The target is a HIT domain-containing protein.

Target sequence: MTATDCLFCKIAAGEIPATVVAQDDQFLAFRDINPQAPTHVLVIPREHVTSLNEAETADALGALLLFAKKIAGNEALAERGYRVVINTNADAGQTVFHLHAHILGGRVMRWPPG

Starting minibinder sequence: SREIRRLLERLLRALLRDQPGNPQLPELIYIAIQFAVHYEYKAEAAGGDGAGRRRAIEKFRRFAERYEAILREAARKGWSYKQIFLRVVALGKQ

Structure prediction before any mutation:
């Protein structure tokens, strides 16, 4: 999947609308259209990385998680708690092949996760 | 708006009818819904002037018509799933 046919690349470029909650030069955060929790935000790198399997640097992954942490704080989830999820490939339910982290919060999260 | 909802429902029915095996069907549905949400917001933001609301509704109508035309052309010409997706995302540049 290349940037020219990737839904999340088009969202990052502003070609497809989304409810953006935060962004910087590396990342975009927007609300999931079908939320699974009172807070359900997706964090994506602007650069196309197909999945966690294709991520190449610790710095990029660290920045992704720190951006997710900032979003969770802005959603008032730091004290109550939140979950960050990265789904990788079919058994995990990945259907858009652009790396994204789910931020889920605003309710008690269940265990086991799946 | 009732009109944007009616147009969206018609478009989603066409998608489900014409592209049931398309692995990008969830992405195609997402695009349709996001444009409906976008123009609903624009219609609400138009204030007390009905002309702005009507313009937002008409823009979504044109989007939905162009989207359905892509589906018809895809069936007629046997376009690949990638060709369908690329044409649908190009609607956002208009």
């Amino acid at each position: 999947m290349t940037a020219t046919d990737c839904l999340f690349c088009k969202i990052a470029a502003g070609e497809i609308p989304a409810t953006v909650v935060a962004q910087d030069d590396q990342f975009l955060a927007f609300r999931d259209i079908n939320p699974q929790a009172p807070t359900h935000v997706l964090v994506i790198p602007r650069e196309h990385v197909t999945s966690l399997n294709e991520a190449e640097t610790a710095d990029a992954l660290g920045a992704l998680l720190l951006f997710a942490k900032k979003i969770a704080g802005n959603e008032a989830l730091a004290e109550r708690g939140y979950r960050v999820v990265i789904n990788t490939n079919a058994d995990a339910g990945q259907t858009v092949f652009h790396l994204h982290a789910h931020i889920l919060g605003g309710r008690v999260m269940r265990w086991p996760p799946g | 708006s009732r009109e944007i909802r009616r147009l969206l429902e018609r478009l989603l029915r066409a998608l489900l009818r014409d592209q049931p095996g398309n692995p990008q069907l969830p992405e195609l549905i997402y695009i349709a819904i996001q444009f409906a949400v976008h123009y609903e917001y624009k219609a609400e933001a138009a204030g007390g002037d009905g002309a702005g609301r009507r313009r937002a509704i008409e823009k979504f109508r044109r989007f939905a018509e162009r989207y359905e035309a892509i589906l018809r052309e895809a069936a007629r010409k046997g376009w690949s799933y990638k060709q369908i997706f690329l044409r649908v995302v190009a609607l956002g540049k208009q």

Every structure and effect on binding described here is a computed estimate, plausible but not measured.

The variant with Q to A at position 34 is predicted to engage the target far more strongly than the starting design. Glutamine, on binder helix 2, rests against target P17 and I33, whereas alanine only grazes these and I16. A small side chain may let the helix settle more comfortably. This becomes the running best.

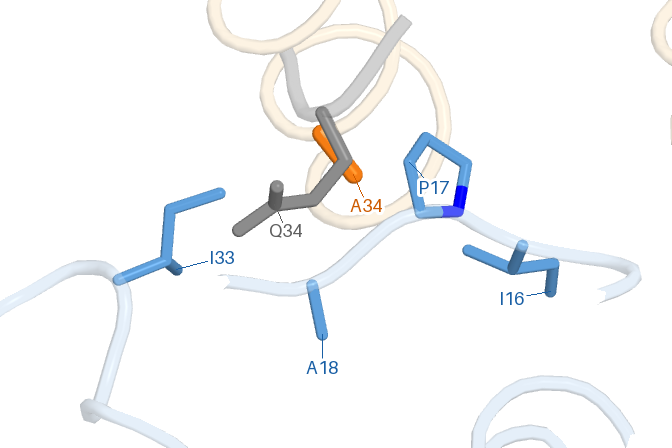
Q to A at position 34, with the old side chain gray, the new one orange, and target I16, P17, A18 and I33 blue. These views use one predicted model apiece and draw its polar contacts as dashes; a bond that most other predictions lack is treated as absent in the text.

When F to V at position 35 is introduced, the modelled complex is far weaker. The phenylalanine on helix 2 covers target I16 and P17, and with valine the binder cannot be placed reliably. Valine probably lacks the reach to cover this nonpolar patch, and F35 stays.

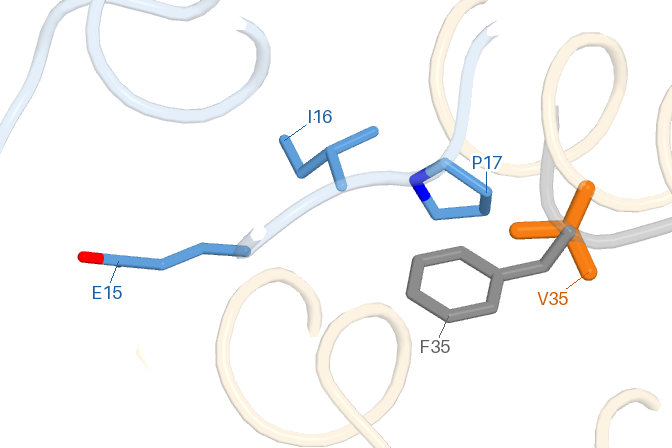
F to V at position 35, beside target E15, I16 and P17.

Against the running best, G to Q at position 92 is predicted to bind worse. Glycine, on helix 4, has no lasting contact. Glutamine leans on target E15, while binder K93 loses its packing and salt bridge there, apparently a poor exchange. G92 stays.

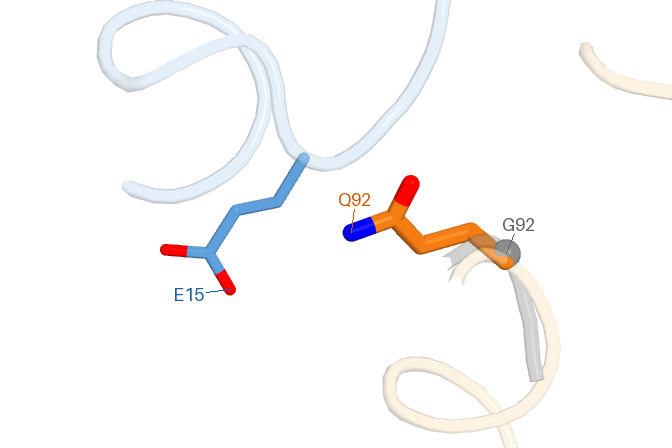
G to Q at position 92, beside target E15.

The expected effect of H to Y at position 38 is weaker binding. Either ring on helix 2 lies against target P17, and the variant even gains contacts elsewhere, with target D5, L7 and T95. The contacts do not explain the decline. H38 is kept.

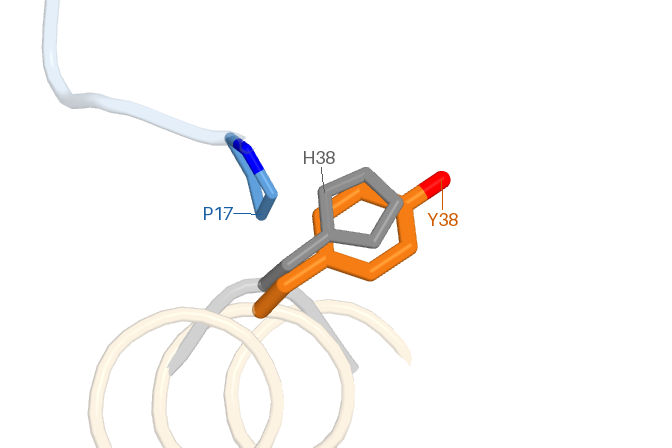
H to Y at position 38, beside target P17.

With K to A at position 93, the binder is predicted to bind far less avidly. This helix 4 lysine lies along target E15 and pairs with its negative charge. Alanine, short and neutral, does neither, which suggests that the salt bridge matters. K93 stays.

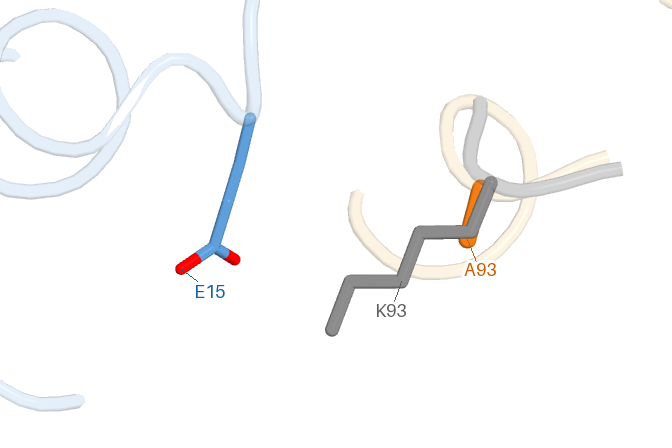
K to A at position 93, beside target E15.

With I to K at position 33, the modelled binder appears to hold the target more tightly. The helix 2 isoleucine touches the target's own I33, whereas lysine hydrogen bonds to target N34. A long side chain with a polar tip seems to suit this loop, and K33 joins the running best.

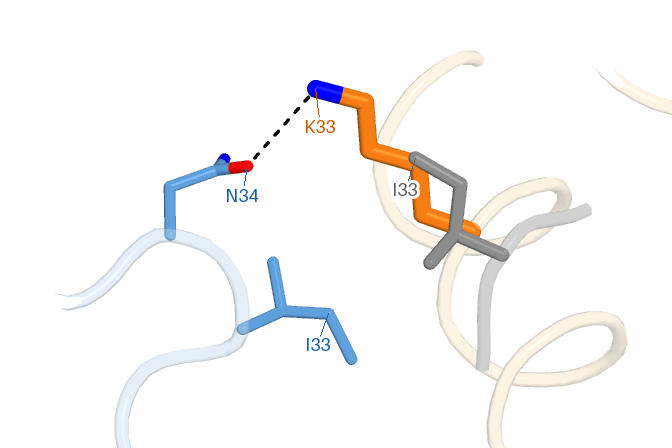
I to K at binder position 33, beside target I33 and N34.

The variant with I to Y at position 31 is predicted to engage the target far less strongly. Isoleucine on helix 2 nestles against target L7 and I16, while tyrosine yields no trustworthy bound arrangement. Its ring and hydroxyl may be too bulky or polar for this spot. I31 stays.

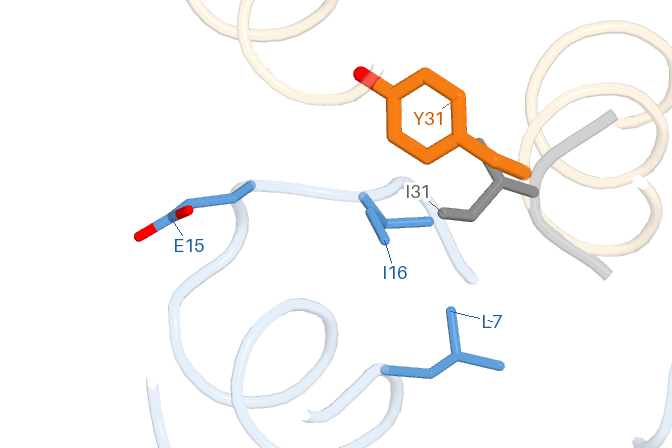
I to Y at position 31, beside target L7, E15 and I16.

When H to K at position 38 is introduced, the computed complex is about as tight as before. Lysine meets target P17 just as histidine does, its carbon chain perhaps standing in for the ring. The running best keeps H38.

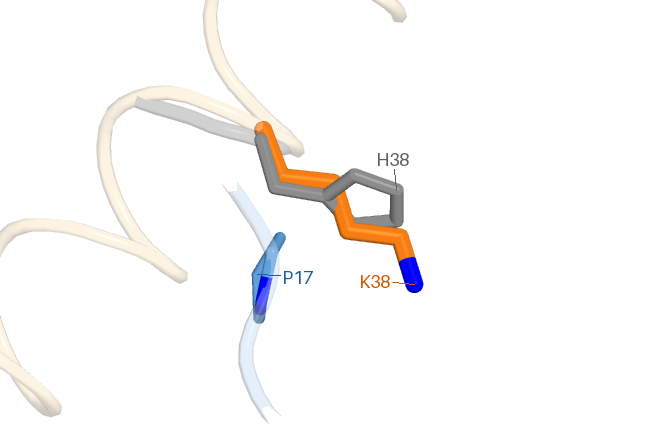
H to K at position 38, beside target P17.

Together, A to L at position 34 and L to K at position 86 give far worse predicted binding than the running best. Leucine 34 presses on target I11, I16 and I33, but binder E27, Y30 and V37 each lose a contact. On helix 4, lysine 86 gives up light contacts with target T4 and K10. Crowding at position 34 is plausible, though the two effects cannot be separated. Neither replacement is kept.

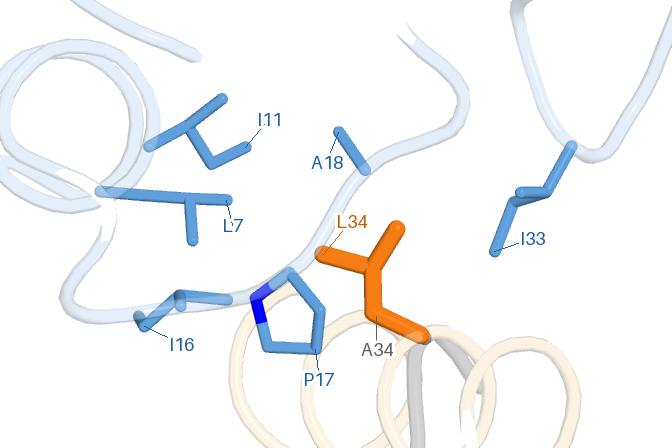
A to L at position 34, beside target L7, I11, I16, P17, A18 and I33.

The expected effect of Y to V at position 30 is little change in binding. Tyrosine on helix 2 spans target L7, I11 and I33, and valine retains L7 and I33. The reach to I11 therefore seems dispensable. Y30 remains in the running best.

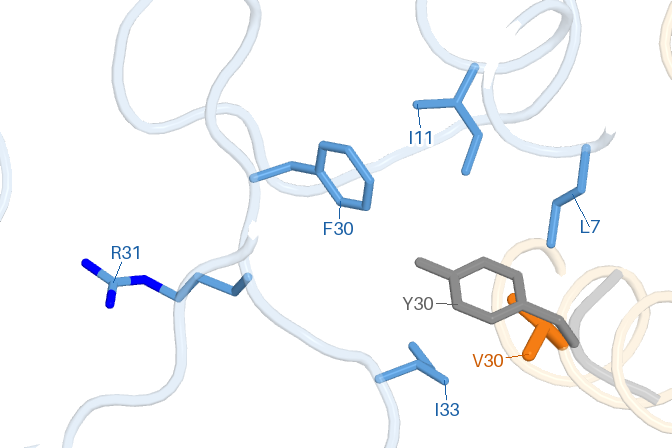
Y to V at position 30, beside target L7, I11, F30, R31 and I33.

With Y to Q at position 41, the prediction is that the binder may well bind more avidly. Tyrosine on helix 2 has no consistent partner, while glutamine hydrogen bonds to target T19. That bond to a polar loop residue may outweigh the lost contact between binder K82 and target D5. Q41 is carried forward.

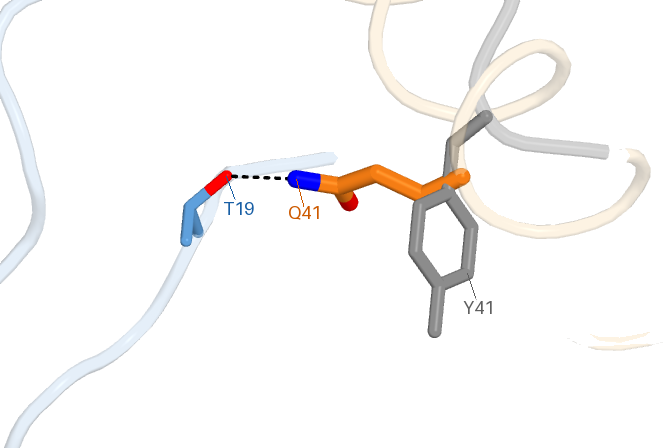
Y to Q at position 41, beside target T19.

With Y to I at position 30 and Y to N at position 81, the modelled binder appears to bind about as tightly. Isoleucine keeps target L7 and I33 but not I11, and asparagine on helix 4 drops a faint contact with target D5. Binder K93 loses its salt bridge, perhaps offset by binder P26 meeting target T95 and binder E27 bonding to the backbone of target L7. Neither replacement is kept.

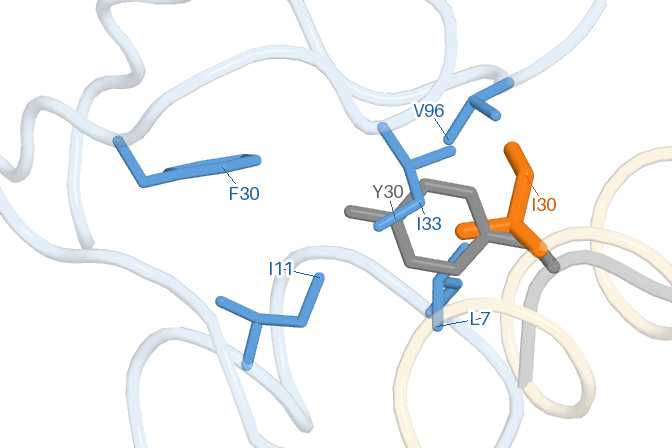
Y to I at position 30, beside target L7, I11, F30, I33 and V96.

The variant with Q to R at position 24 and E to Q at position 27 is predicted to engage the target more strongly. Arginine, in a binder loop, brushes target D5, where glutamine had no stable contact. On helix 2, glutamine 27 trades glutamate's light contacts with target L7 and T95 for a hydrogen bond to the T95 backbone. Binder K82 and L86 also settle against target T4. The new bond or a more positive charge near the acidic D5 could help, but neither replacement is tested alone. Both enter the running best.

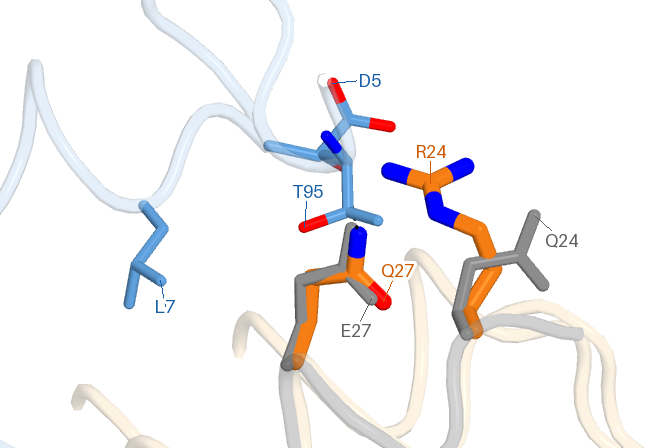
E to Q at position 27 and Q to R at position 24, beside target D5, L7 and T95.

When R to Y at position 24 and Y to L at position 30 are introduced, the predicted complex is weaker. Tyrosine 24 rests on target D5 and hydrogen bonds to it, but leucine 30 keeps only target L7, losing I11 and I33. Binder Q27 moves its bond from the backbone of target T95 to that of L7, and binder K82 and F85 each lose a contact. Any of these shifts could contribute, and the pair is set aside.

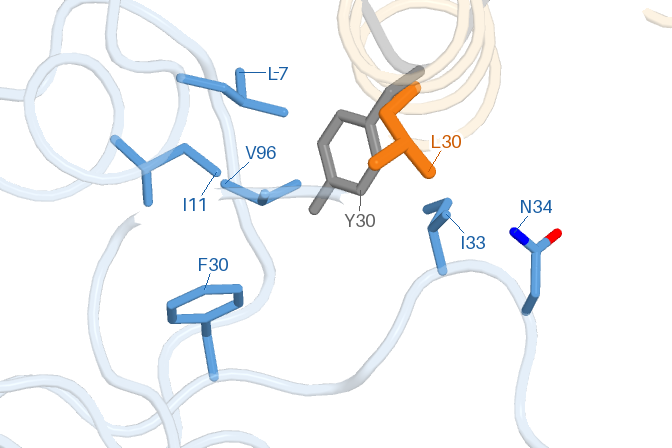
Y to L at position 30, beside target L7, I11, F30, I33, N34 and V96.

Compared with the running best, Y to M at position 30 gives roughly equivalent computed binding. Like valine, methionine holds target L7 and I33 and lets go of I11, again suggesting that those two nonpolar contacts suffice. Y30 stays.

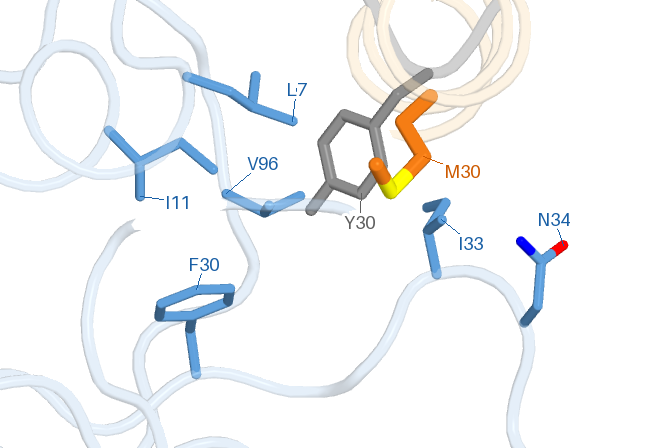
Y to M at position 30, beside target L7, I11, F30, I33, N34 and V96.

The expected effect of A to W at position 34 is much weaker binding. Where alanine skims the surface, tryptophan contacts target I11, I16, A18, F30 and I33 and bonds to the P17 backbone. Despite further gains elsewhere, binder Y30 loses target I11, binder I31 loses target I16, and binder K33 loses its bond to target N34. The large ring probably makes room by displacing its neighbours, so added contacts need not mean a better fit. A34 stays.

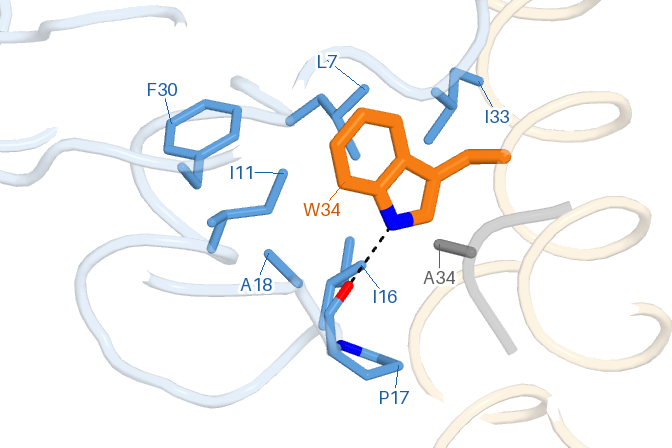
A to W at position 34, beside target L7, I11, I16, P17, A18, F30 and I33.

With V to I at position 37, the binder is predicted to bind much as before. Both side chains on helix 2 sit against target I33, which binder K33 now also touches. The extra carbon seems to be tolerated without benefit, and V37 is kept.

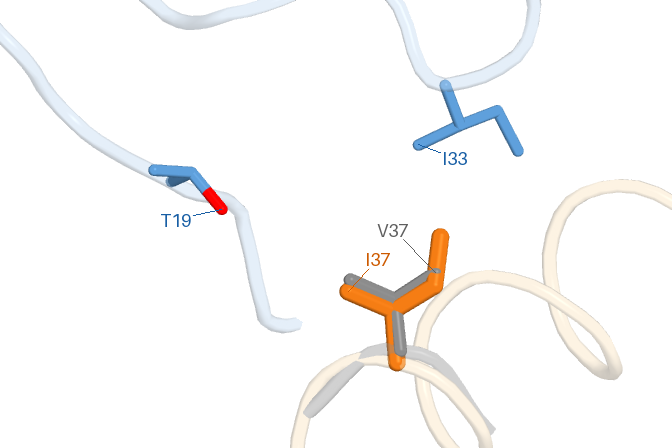
V to I at position 37, beside target T19 and I33.

With Y to V at position 30, now alongside binder R24, Q27 and Q41, modelled binding appears about as tight as in the running best. Valine again keeps target L7 and I33 and loses I11. Binder R24 gains a salt bridge and backbone bond with target D5, while binder F85 loses target K10 and I16, changes that may cancel. Y30 stays.

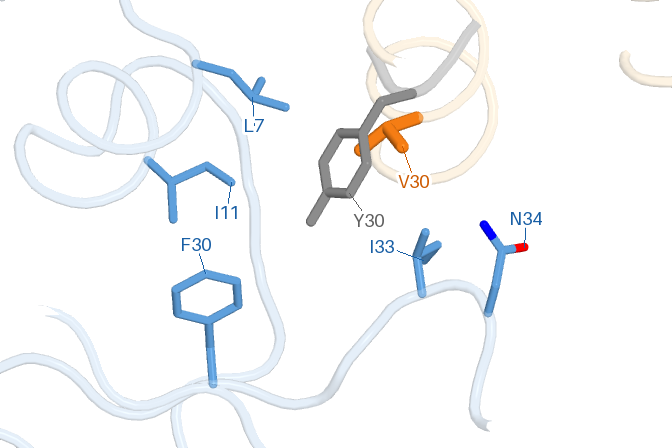
Y to V at position 30, beside target L7, I11, F30, I33 and N34.

The variant with R to N at position 24 and Q to N at position 27 is predicted to engage the target about as strongly as the running best. Asparagine 24 loses the faint contact with target D5, and asparagine 27 only skirts target L7, T95 and V96, without the backbone bond. That bond thus seems inessential, and the earlier gain may owe something to removing the charge of binder E27. Neither replacement is kept.

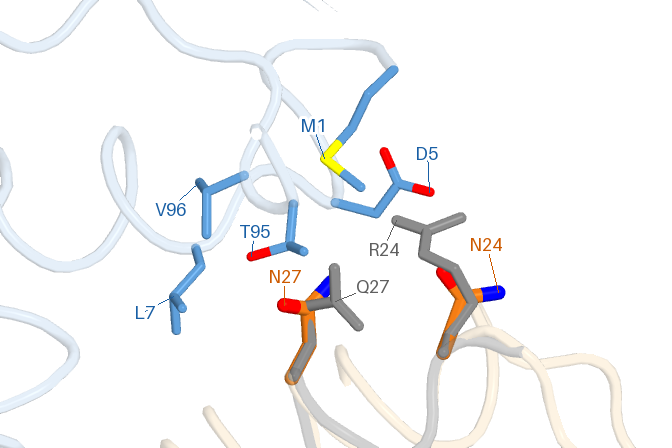
Q to N at position 27 and R to N at position 24, beside target M1, D5, L7, T95 and V96.

The best design overall differs from the start in carrying R24, Q27, K33, A34 and Q41. It is predicted to bind far better, with a confidently modelled interface.

Final sequence: SREIRRLLERLLRALLRDQPGNPRLPQLIYIAKAFAVHYEQKAEAAGGDGAGRRRAIEKFRRFAERYEAILREAARKGWSYKQIFLRVVALGKQ

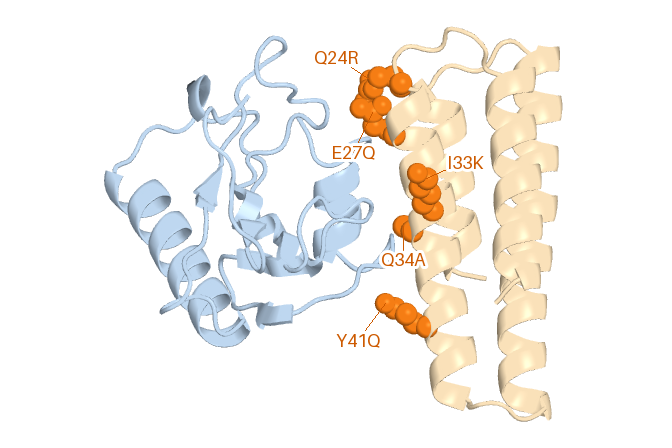
The whole final complex, with the target pale blue, the binder pale orange, and side chains that differ from the start as orange spheres.

The predictions favor a binder whose helices 2 and 4 cover the nonpolar surface formed by target L7, I16, P17 and I33. At its centre they prefer isoleucine at binder position 31, phenylalanine at 35 and a small alanine at 34. Position 30 is more forgiving, accepting tyrosine, valine or methionine, all of which reach target L7 and I33. Position 37 takes valine or isoleucine, and 38 takes histidine or lysine. Binder F85 and V89 add packing from helix 4, though neither is varied.

Around this core, the predictions favor flexible polar side chains: binder K33 for target N34, binder Q41 for target T19, and binder K93 for target E15. They also favor a neutral amide at 27, paired with arginine or asparagine at 24 as in the variants above. They argue against bulk at 34, tyrosine at 31 or 38, shrinking 35 to valine, alanine at 93, and a glutamine at 92 that appears to compete with the neighbouring lysine for target E15.